Edits to a nanobody modelled against a CheW domain protein

Target, the CheW domain protein of Desulfurispirillum indicum: MSQQEHVAVKGSDVEIIEFQLFHRTSGGGRNPVHYGIDVSHVREIIKVPETTQYPNSHPSVLGIFNLREHIIPLVDLASWLRAETNAPLSEKRVIVTQFGEHFHGFLVDSVNRIYQIENTKMESCRDFQQHNERDCVQSVVRMDGRLILMLDFRAIIGSIESGLEVHEPAALGA

Starting nanobody (VHH), numbered sequentially along the chain: QVQLVESGGGLVQPGRSLRLSCAASGYNFSLASMAWYRQAPGKQRELVASIYLSRRKNYADSVKGRFTISRDNGKNTVYLQMNSLKPEDTAVYYCNVNDDDYWGQGTQVTVSS

Predicted structure:
Amino acid sequence: MSQQEHVAVKGSDVEIIEFQLFHRTSGGGRNPVHYGIDVSHVREIIKVPETTQYPNSHPSVLGIFNLREHIIPLVDLASWLRAETNAPLSEKRVIVTQFGEHFHGFLVDSVNRIYQIENTKMESCRDFQQHNERDCVQSVVRMDGRLILMLDFRAIIGSIESGLEVHEPAALGA
Amino acid sequence: QVQLVESGGGLVQPGRSLRLSCAASGYNFSLASMAWYRQAPGKQRELVASIYLSRRKNYADSVKGRFTISRDNGKNTVYLQMNSLKPEDTAVYYCNVNDDDYWGQGTQVTVSS
């Protein structure tokens, strides 16, 4: 068996990372929206790196950066979601994802912590979706009086690589 | 304040094995990616192995198949199992958290007949 182990103890549990975007309100304040990603897709979480601008990249790509011999695009997740957000740069983090040999960095406003949750507590969004085939929210987790929106990062990456915008940000509560 | 304490080094003959340990404190270990680096005399420090949040592992080509990195989050410890040691593995080995600027004293590994 490989040296890699599943995050969940019995295969029924999933480890997720909760992160936030602080959506700007009309009154100048900010509204936290809680998002999640399965730990199995996360390589590491880093401070915001300096980037090199790259011509003709997707509008949500802020540039590229080097991490451990890999050249990685930095994606502004808020921009992709078409949301205006309000967080100081010092609080922001980059979630580095890996799907096979594909690496992407996602700029987020904060990272909270890892939670182990039972897979049965991930509620499908099918009943809330109105035929939006490119909806990036794949499931919702109820946690301590809040909802965590589990994003489909593979779909987001696919949209960025194809040059298509996946959907209107309004589907994610902007 | 982050503290990293490496241990398990020593003098061994070629072909033998060693297991290095790195105990971390003052850090949220569960959110950390961990790595082992080494620095041989007169050379630059180089990445040997890393273990990410996803539990995925990466190895330098020179150690693939011989070294295994692992972690125990309950003990806040990362390990490097080094098998089939060669003289060119002689170096001071350091652990590192999230590629930060914090470095311990390291542990010396010497492989000599």
């Amino acid at each position: 068996m490989s040296q890699q182990e599943h995050v969940a103890v019995k295969g029924s549990d999933v480890e997720i990372i909760e992160f936030q975007l602080f959506h700007r309100t009309s009154g100048g304040g900010r509204n936290p929206v809680h998002y999640g990603i399965d730990v199995s897709h996360v390589r590491e979480i880093i401070k915001v790196p300096e980037t090199t601008q790259y011509p003709n990249s997707h509008p949500s790509v802020l540039g590229i950066f080097n991490l451990r011999e890999h050249i990685i695009p930095l994606v502004d997740l808020a921009s992709w979601l078409r949301a205006e957000t309000n967080a100081p740069l010092s609080e922001k983090r980059v979630i580095v994802t890996q799907f096979g040999e594909h690496f992407h960095g996602f700029l987020v406003d904060s990272v909270n912590r890892i939670y182990q949750i039972e897979n049965t507590k991930m509620e499908s969004c099918r009943d809330f979706q109105q035929h939006n085939e490119r909806d990036c929210v794949q499931s919702v987790v109820r946690m301590d009086g809040r909802l965590i929106l589990m994003l489909d990062f593979r779909a987001i990456i696919g949209s960025i690589e194809s040059g298509l915008e996946v959907h209107e940000p309004a589907a994610l509560g902007a | 304040q982050v503290q990293l304490v490496e241990s398990g080094g020593g003098l061994v003959q070629p072909g033998r094995s060693l297991r290095l340990s790195c105990a971390a404190s003052g850090y949220n270990f569960s959110l950390a990616s961990m790595a082992w680096y080494r620095q041989a005399p007169g050379k630059q420090r180089e990445l040997v192995a890393s273990i990410y949040l996803s539990r995925r592992k990466n190895y330098a080509d020179s150690v693939k198949g011989r070294f295994t990195i692992s972690r125990d989050n309950g003990k806040n410890t990362v390990y490097l199992q080094m098998n089939s040691l060669k003289p060119e593995d002689t170096a001071v080995y350091y652990c590192n958290v999230n590629d930060d600027d914090y470095w311990g004293q390291g542990t010396q590994v010497t492989v000599s007949s």

All structures and binding outcomes described here are computed predictions, and none has been measured.

Mutant 1. S54→F, in CDR2 of the binder, ranks lower than the starting design, which remains the parent sequence. The serine lies against target S40, in a helix, while its backbone hydrogen-bonds to the backbone of target V42. The mutant cannot be placed on the target with confidence, so its contacts are unknown. A phenyl ring may be too bulky for a spot where the two main chains come so close.

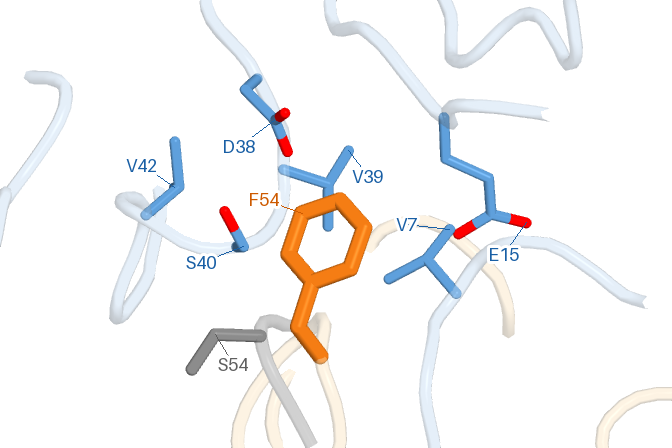
S54→F laid onto the parent's pose near target V39, S40 and V42, with the old side chain gray, the new one orange and target residues blue. The close-ups each come from a single predicted structure, whose polar contacts are dashed; only those that persist from model to model count as bonds in the text.

Mutant 2. R55→F, also in CDR2, is expected to reduce affinity and is not kept. In the parent sequence, the arginine forms a salt bridge with target E15. Phenylalanine has no charge to offer that carboxylate, which may account for the result, although the mutant yields no dependable pose to confirm it.

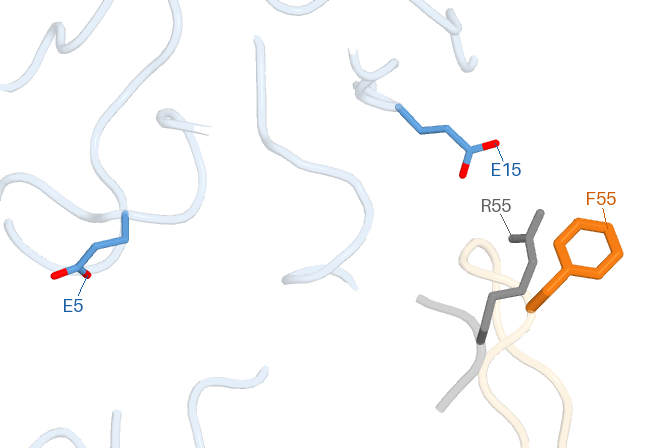
R55→F with target E5 and E15.

Mutant 3. L31→V + S54→Y ranks below the parent sequence and is set aside. Binder L31, in CDR1, makes a hydrophobic contact with target I114 that the shorter valine might struggle to reach. Tyrosine again puts a ring at binder position 54, beside target S40 and V42. The placement of the mutant is uncertain, and either edit could be responsible.

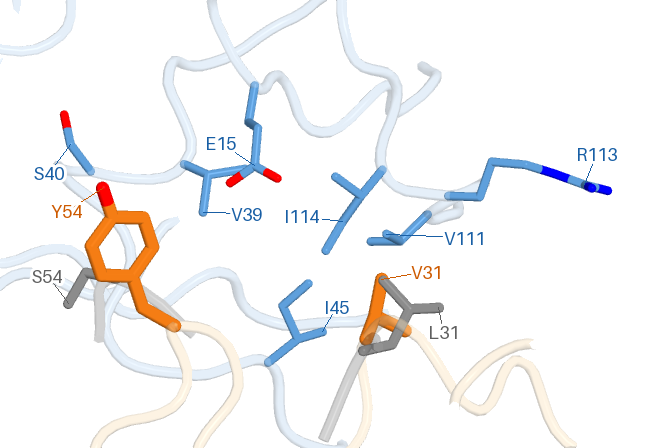
L31→V + S54→Y with target residues including V39, S40, I45 and I114.

Mutant 4. N58→D, in CDR2, is expected to enhance affinity, and the mutant becomes the parent sequence. The asparagine has no consistent partner, whereas the similarly sized aspartate forms a salt bridge with target R43, a residue already held by binder Y52. The added charge pairing is the likely source of the gain. Nearby contacts also adjust. Binder L31 now reaches target I45 and R113, binder S33 trades its hydrogen bond to the target R43 backbone for one to target E44, and binder L53 loses contact with that glutamate.

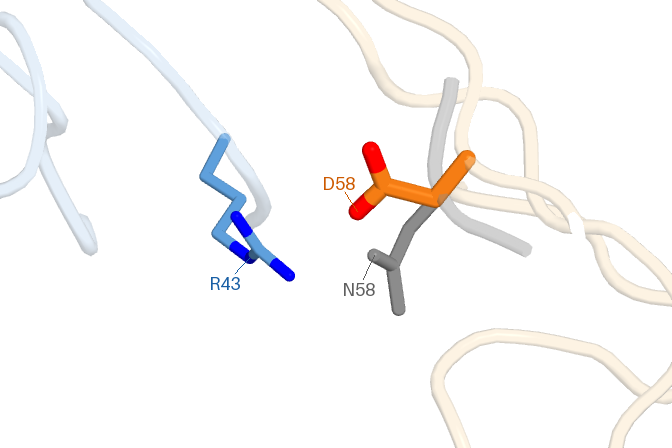
N58→D with target R43.

Mutant 5. S54→N + D99→E ranks higher, and both edits are carried forward. Binder N54 retains the contact with target S40 and the backbone bond to target V42, and it now also rests against V42 and hydrogen-bonds to target Q98. A compact amide seems able to reach a polar partner without crowding the site. In CDR3, binder E99 gives up the aspartate's salt bridge with target R68 and lies against target L67 instead. Binder R56 also gains a salt bridge with target E101. The contacts point toward N54, but the paired edits cannot be credited separately.

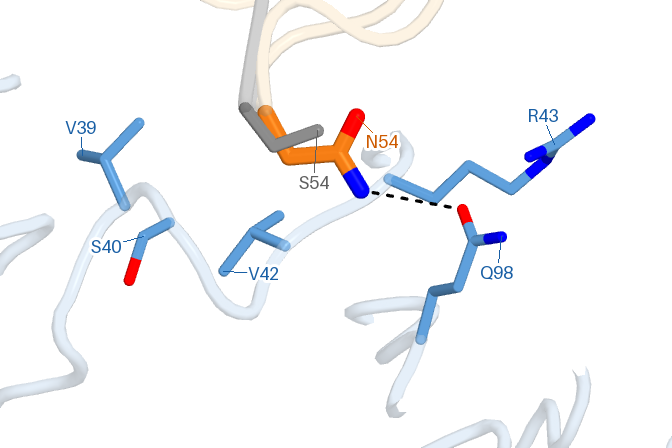
S54→N with target V39, S40, V42, R43 and Q98.

Mutant 6. L53→Q, in CDR2, is expected to reduce affinity sharply, so the parent sequence stands. The leucine nestles against target V42 and I45, and its backbone pairs with that of target R43. No reliable complex emerges with glutamine. A polar amide probably suits these aliphatic neighbours poorly, since burying it costs hydrogen bonds to water that they cannot replace.

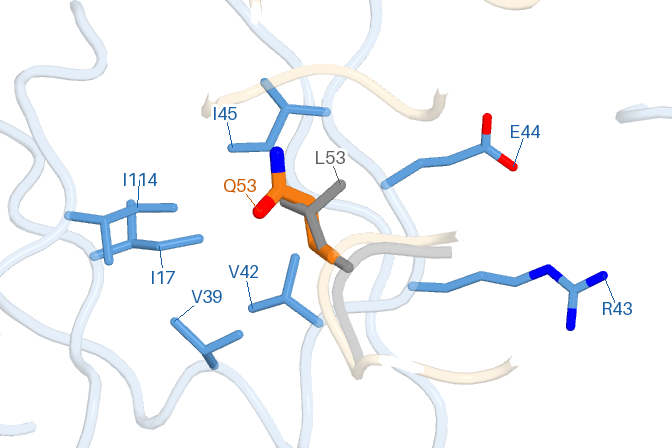
L53→Q with target residues including I17, V42, R43 and I45.

Mutant 7. Y52→F + L53→F ranks far lower and is discarded. Binder Y52 hydrogen-bonds to target R43 and lies against target R43, E44 and R68, and phenylalanine keeps its ring but lacks its hydroxyl. At binder position 53, the edit preserves hydrophobicity but presents a larger, flat side chain to target V42 and I45. A lost hydrogen bond, a poor fit or both could be at work, and the pose is too uncertain to distinguish them.

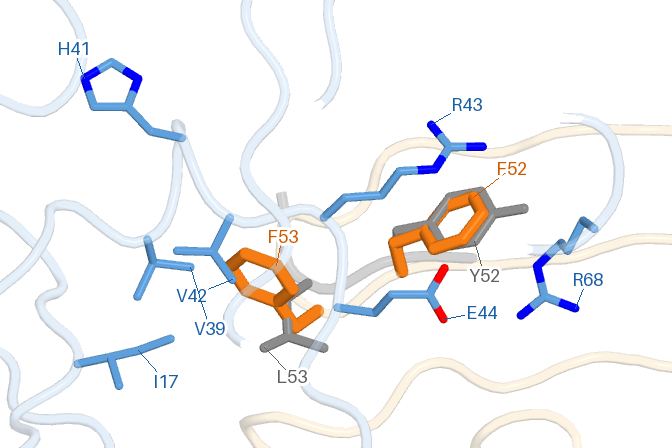
Y52→F + L53→F laid onto the parent's pose near target V42, R43, E44 and R68.

Mutant 8. For L53→P + E99→Y, a large reduction in affinity is expected, and neither edit is retained. Proline lacks a backbone NH and restricts the chain, so it could disturb the main-chain pairing of binder position 53 with target R43. Tyrosine replaces the CDR3 glutamate next to target L67 with a bulky, uncharged ring. The mutant finds no convincing position on the target, and the share of each edit is unknown.

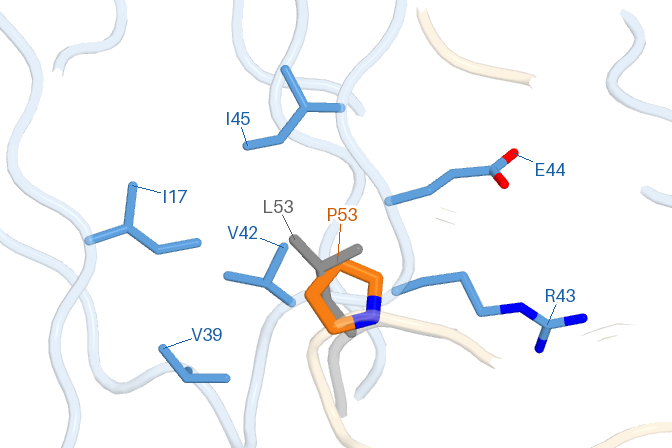
L53→P, one of the two edits, with target residues including V42, R43, E44 and I45.

Mutant 9. N98→M, in CDR3, ranks higher and gives the new parent sequence. The asparagine only grazes target E44, I45, I46 and R68, whereas methionine settles against R68. Its flexible, nonpolar chain plausibly suits the aliphatic stretch of the arginine. Binder D100 gains a salt bridge with target K47, and binder S33 leaves target E44 to bond with the target R43 backbone again. The gain comes even though binder L31 loses target I45 and binder E99 moves close to the like charge of target E44.

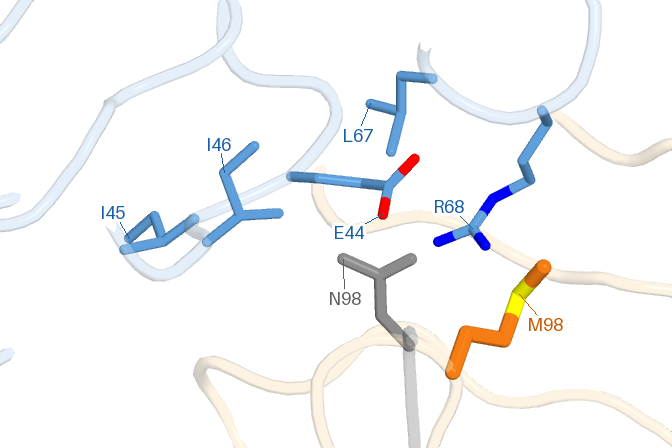
N98→M with target E44, I45, I46, L67 and R68.

Mutant 10. S33→A, in CDR1, ranks level with the parent sequence and is not adopted. Alanine cannot make the serine's hydrogen bond to the target R43 backbone and instead sits against target E44. Binder L31 recovers target I45, while binder L53 no longer leans on target R43. The hydroxyl appears dispensable, perhaps because small packing changes offset its loss.

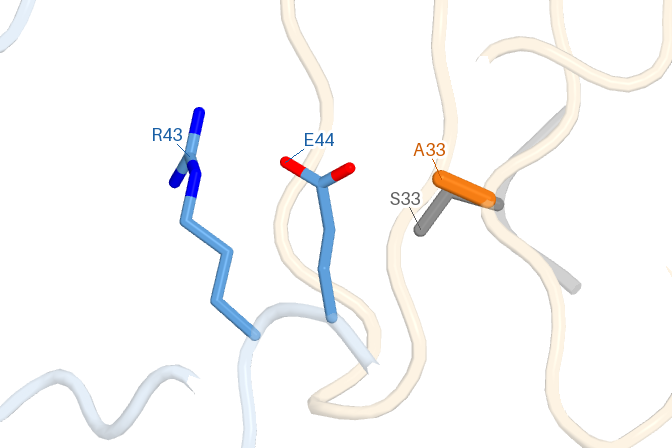
S33→A with target R43 and E44.

Mutant 11. Y52→H + N54→Q + R56→Y + D58→Q, all in CDR2, is expected to reduce affinity greatly and goes no further. The binder shifts on the target. Binder H52 retains target E44 but loses target R43, and binder Q54 keeps none of the asparagine's steady contacts with target S40, V42 and Q98. Binder Y56 leaves target Q98 to lie against and hydrogen-bond with target R43. Binder Q58 hydrogen-bonds to target R68 in place of the salt bridge with R43. Binder R55 picks up target S40, but binder S33 and L53 both lose their bonds to the target R43 backbone. The new contacts apparently cannot replace the original network, though no single edit can be blamed.

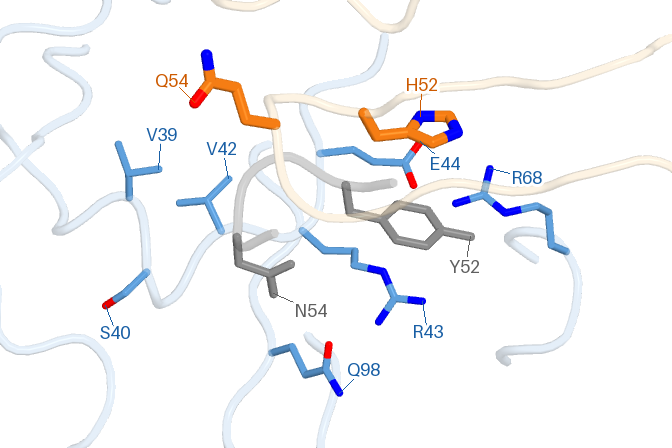
Y52→H + N54→Q, two of the four edits, with target residues including S40, V42, R43, E44 and Q98.

Mutant 12. S30→F + R55→N ranks far below the parent sequence, which is unchanged. In CDR1, binder F30 makes a fuller contact with target I114 than the serine does. Binder R55, by now only brushing target E15, gives way to an asparagine with no stable partner. These contacts do not explain so large a drop. Together with mutant 2, the result hints that the positive charge at binder position 55 matters, but F30 could also be responsible.

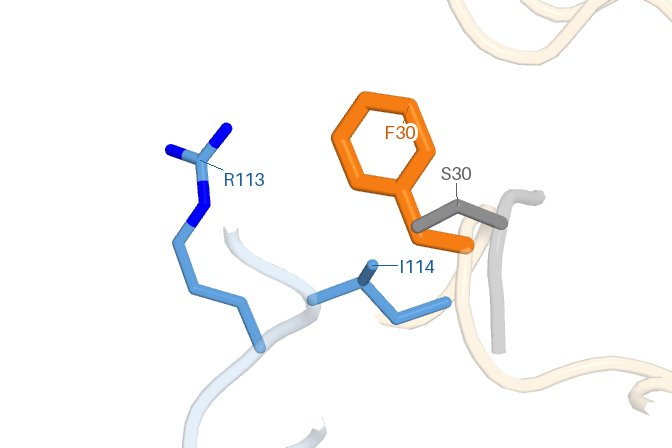
S30→F, one of the two edits, with target R113 and I114.

Mutant 13. E99→D is expected to leave affinity about the same, and the parent sequence keeps its glutamate. The shorter aspartate stays against target I46, avoids the close approach to target E44 and hydrogen-bonds to the backbone of target K47. Binder L31 gains target I45 and binder S33 gains target E44, while binder L53 loses its packing against target R43. The tidier charge arrangement brings no evident benefit on its own.

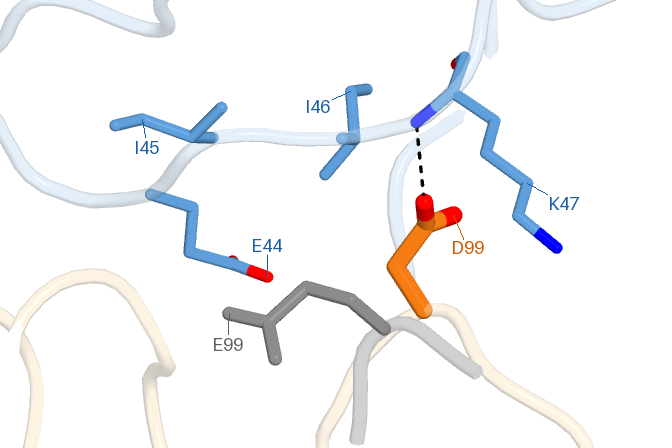
E99→D with target E44, I45, I46 and K47.

Mutant 14. L53→T + N54→W ranks much lower and is dropped, with no trustworthy pose obtained. Threonine is smaller and more polar than binder L53, which spans target V42 through I45. Tryptophan puts a large ring where binder N54 fits against target S40 and V42 and bonds to target Q98. Both edits echo earlier losses with a polar residue at 53 or an aromatic one at 54, and either may contribute.

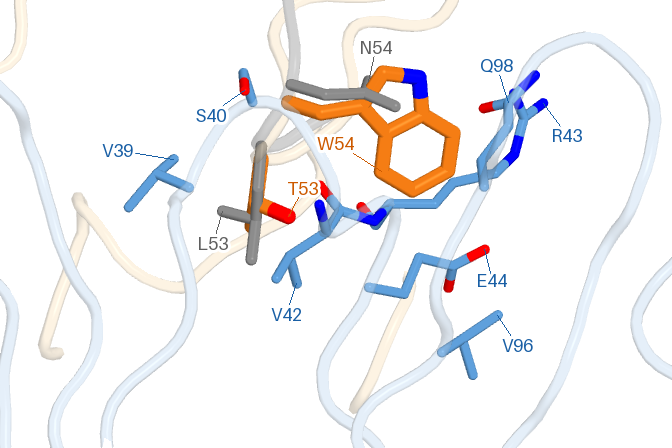
L53→T + N54→W laid onto the parent's pose near target S40, V42, R43 and Q98.

Mutant 15. N28→D + S33→A + L53→I + E99→D is expected to enhance affinity, and all four edits are kept. Binder I53 preserves the leucine's contacts with target V42 through I45 and its backbone bond to target R43. Binder A33 exchanges the serine's hydrogen bond for contact with target E44. Binder D99 escapes the like charge of E44 and forms a salt bridge with target R68, while binder D100 loses its own with target K47. In CDR1, binder D28 skims target R113, much as the asparagine skims target N112. Since S33→A and E99→D are each neutral alone, the gain may come from the other edits or from the combination.

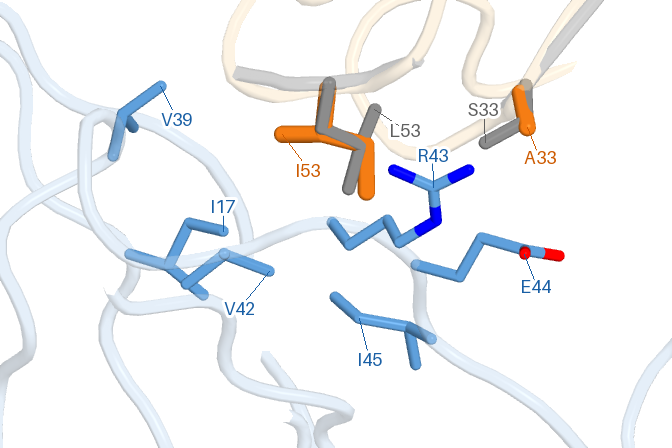
L53→I + S33→A, two of the four edits, with target residues including V42, R43, E44 and I45.

Mutant 15 is the best design overall, ranking far higher than the start with a confidently predicted interface. Its net edits are N28→D + S33→A + L53→I + S54→N + N58→D + N98→M, with position 99 back to aspartate.

Final nanobody: QVQLVESGGGLVQPGRSLRLSCAASGYDFSLAAMAWYRQAPGKQRELVASIYINRRKDYADSVKGRFTISRDNGKNTVYLQMNSLKPEDTAVYYCNVMDDDYWGQGTQVTVSS

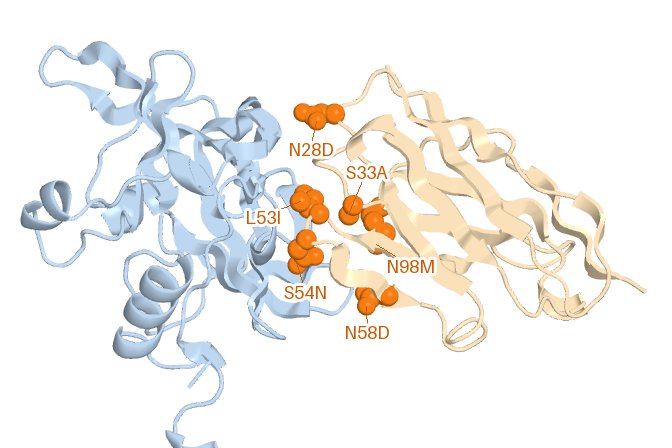
The final complex, with the target pale blue, the binder pale orange and side chains that differ from the start shown as orange spheres.

Against this target, the predictions favor a CDR2 that pairs its backbone with target V42 and R43. Binder position 53 does best with a branched aliphatic residue, leucine or isoleucine, against target V42 and I45. Position 54 suits a compact polar residue, with asparagine reaching target Q98. Target R43 is best met by binder Y52 and an aspartate at 58, whose benefit is seen in isolation. Binder R56 complements target Q98 and E101, and R55 appears worth keeping near target E15.

Outside CDR2, the predictions favor binder L31 against target I17 and I114, a small residue at 33, and methionine at 98 against target R68, with an acidic neighbour at 99. They weigh against aromatic residues at binder positions 53 to 55, polar residues or proline at 53, and wholesale replacement of the residues that hold target R43, although several of these cautions rest on combined edits.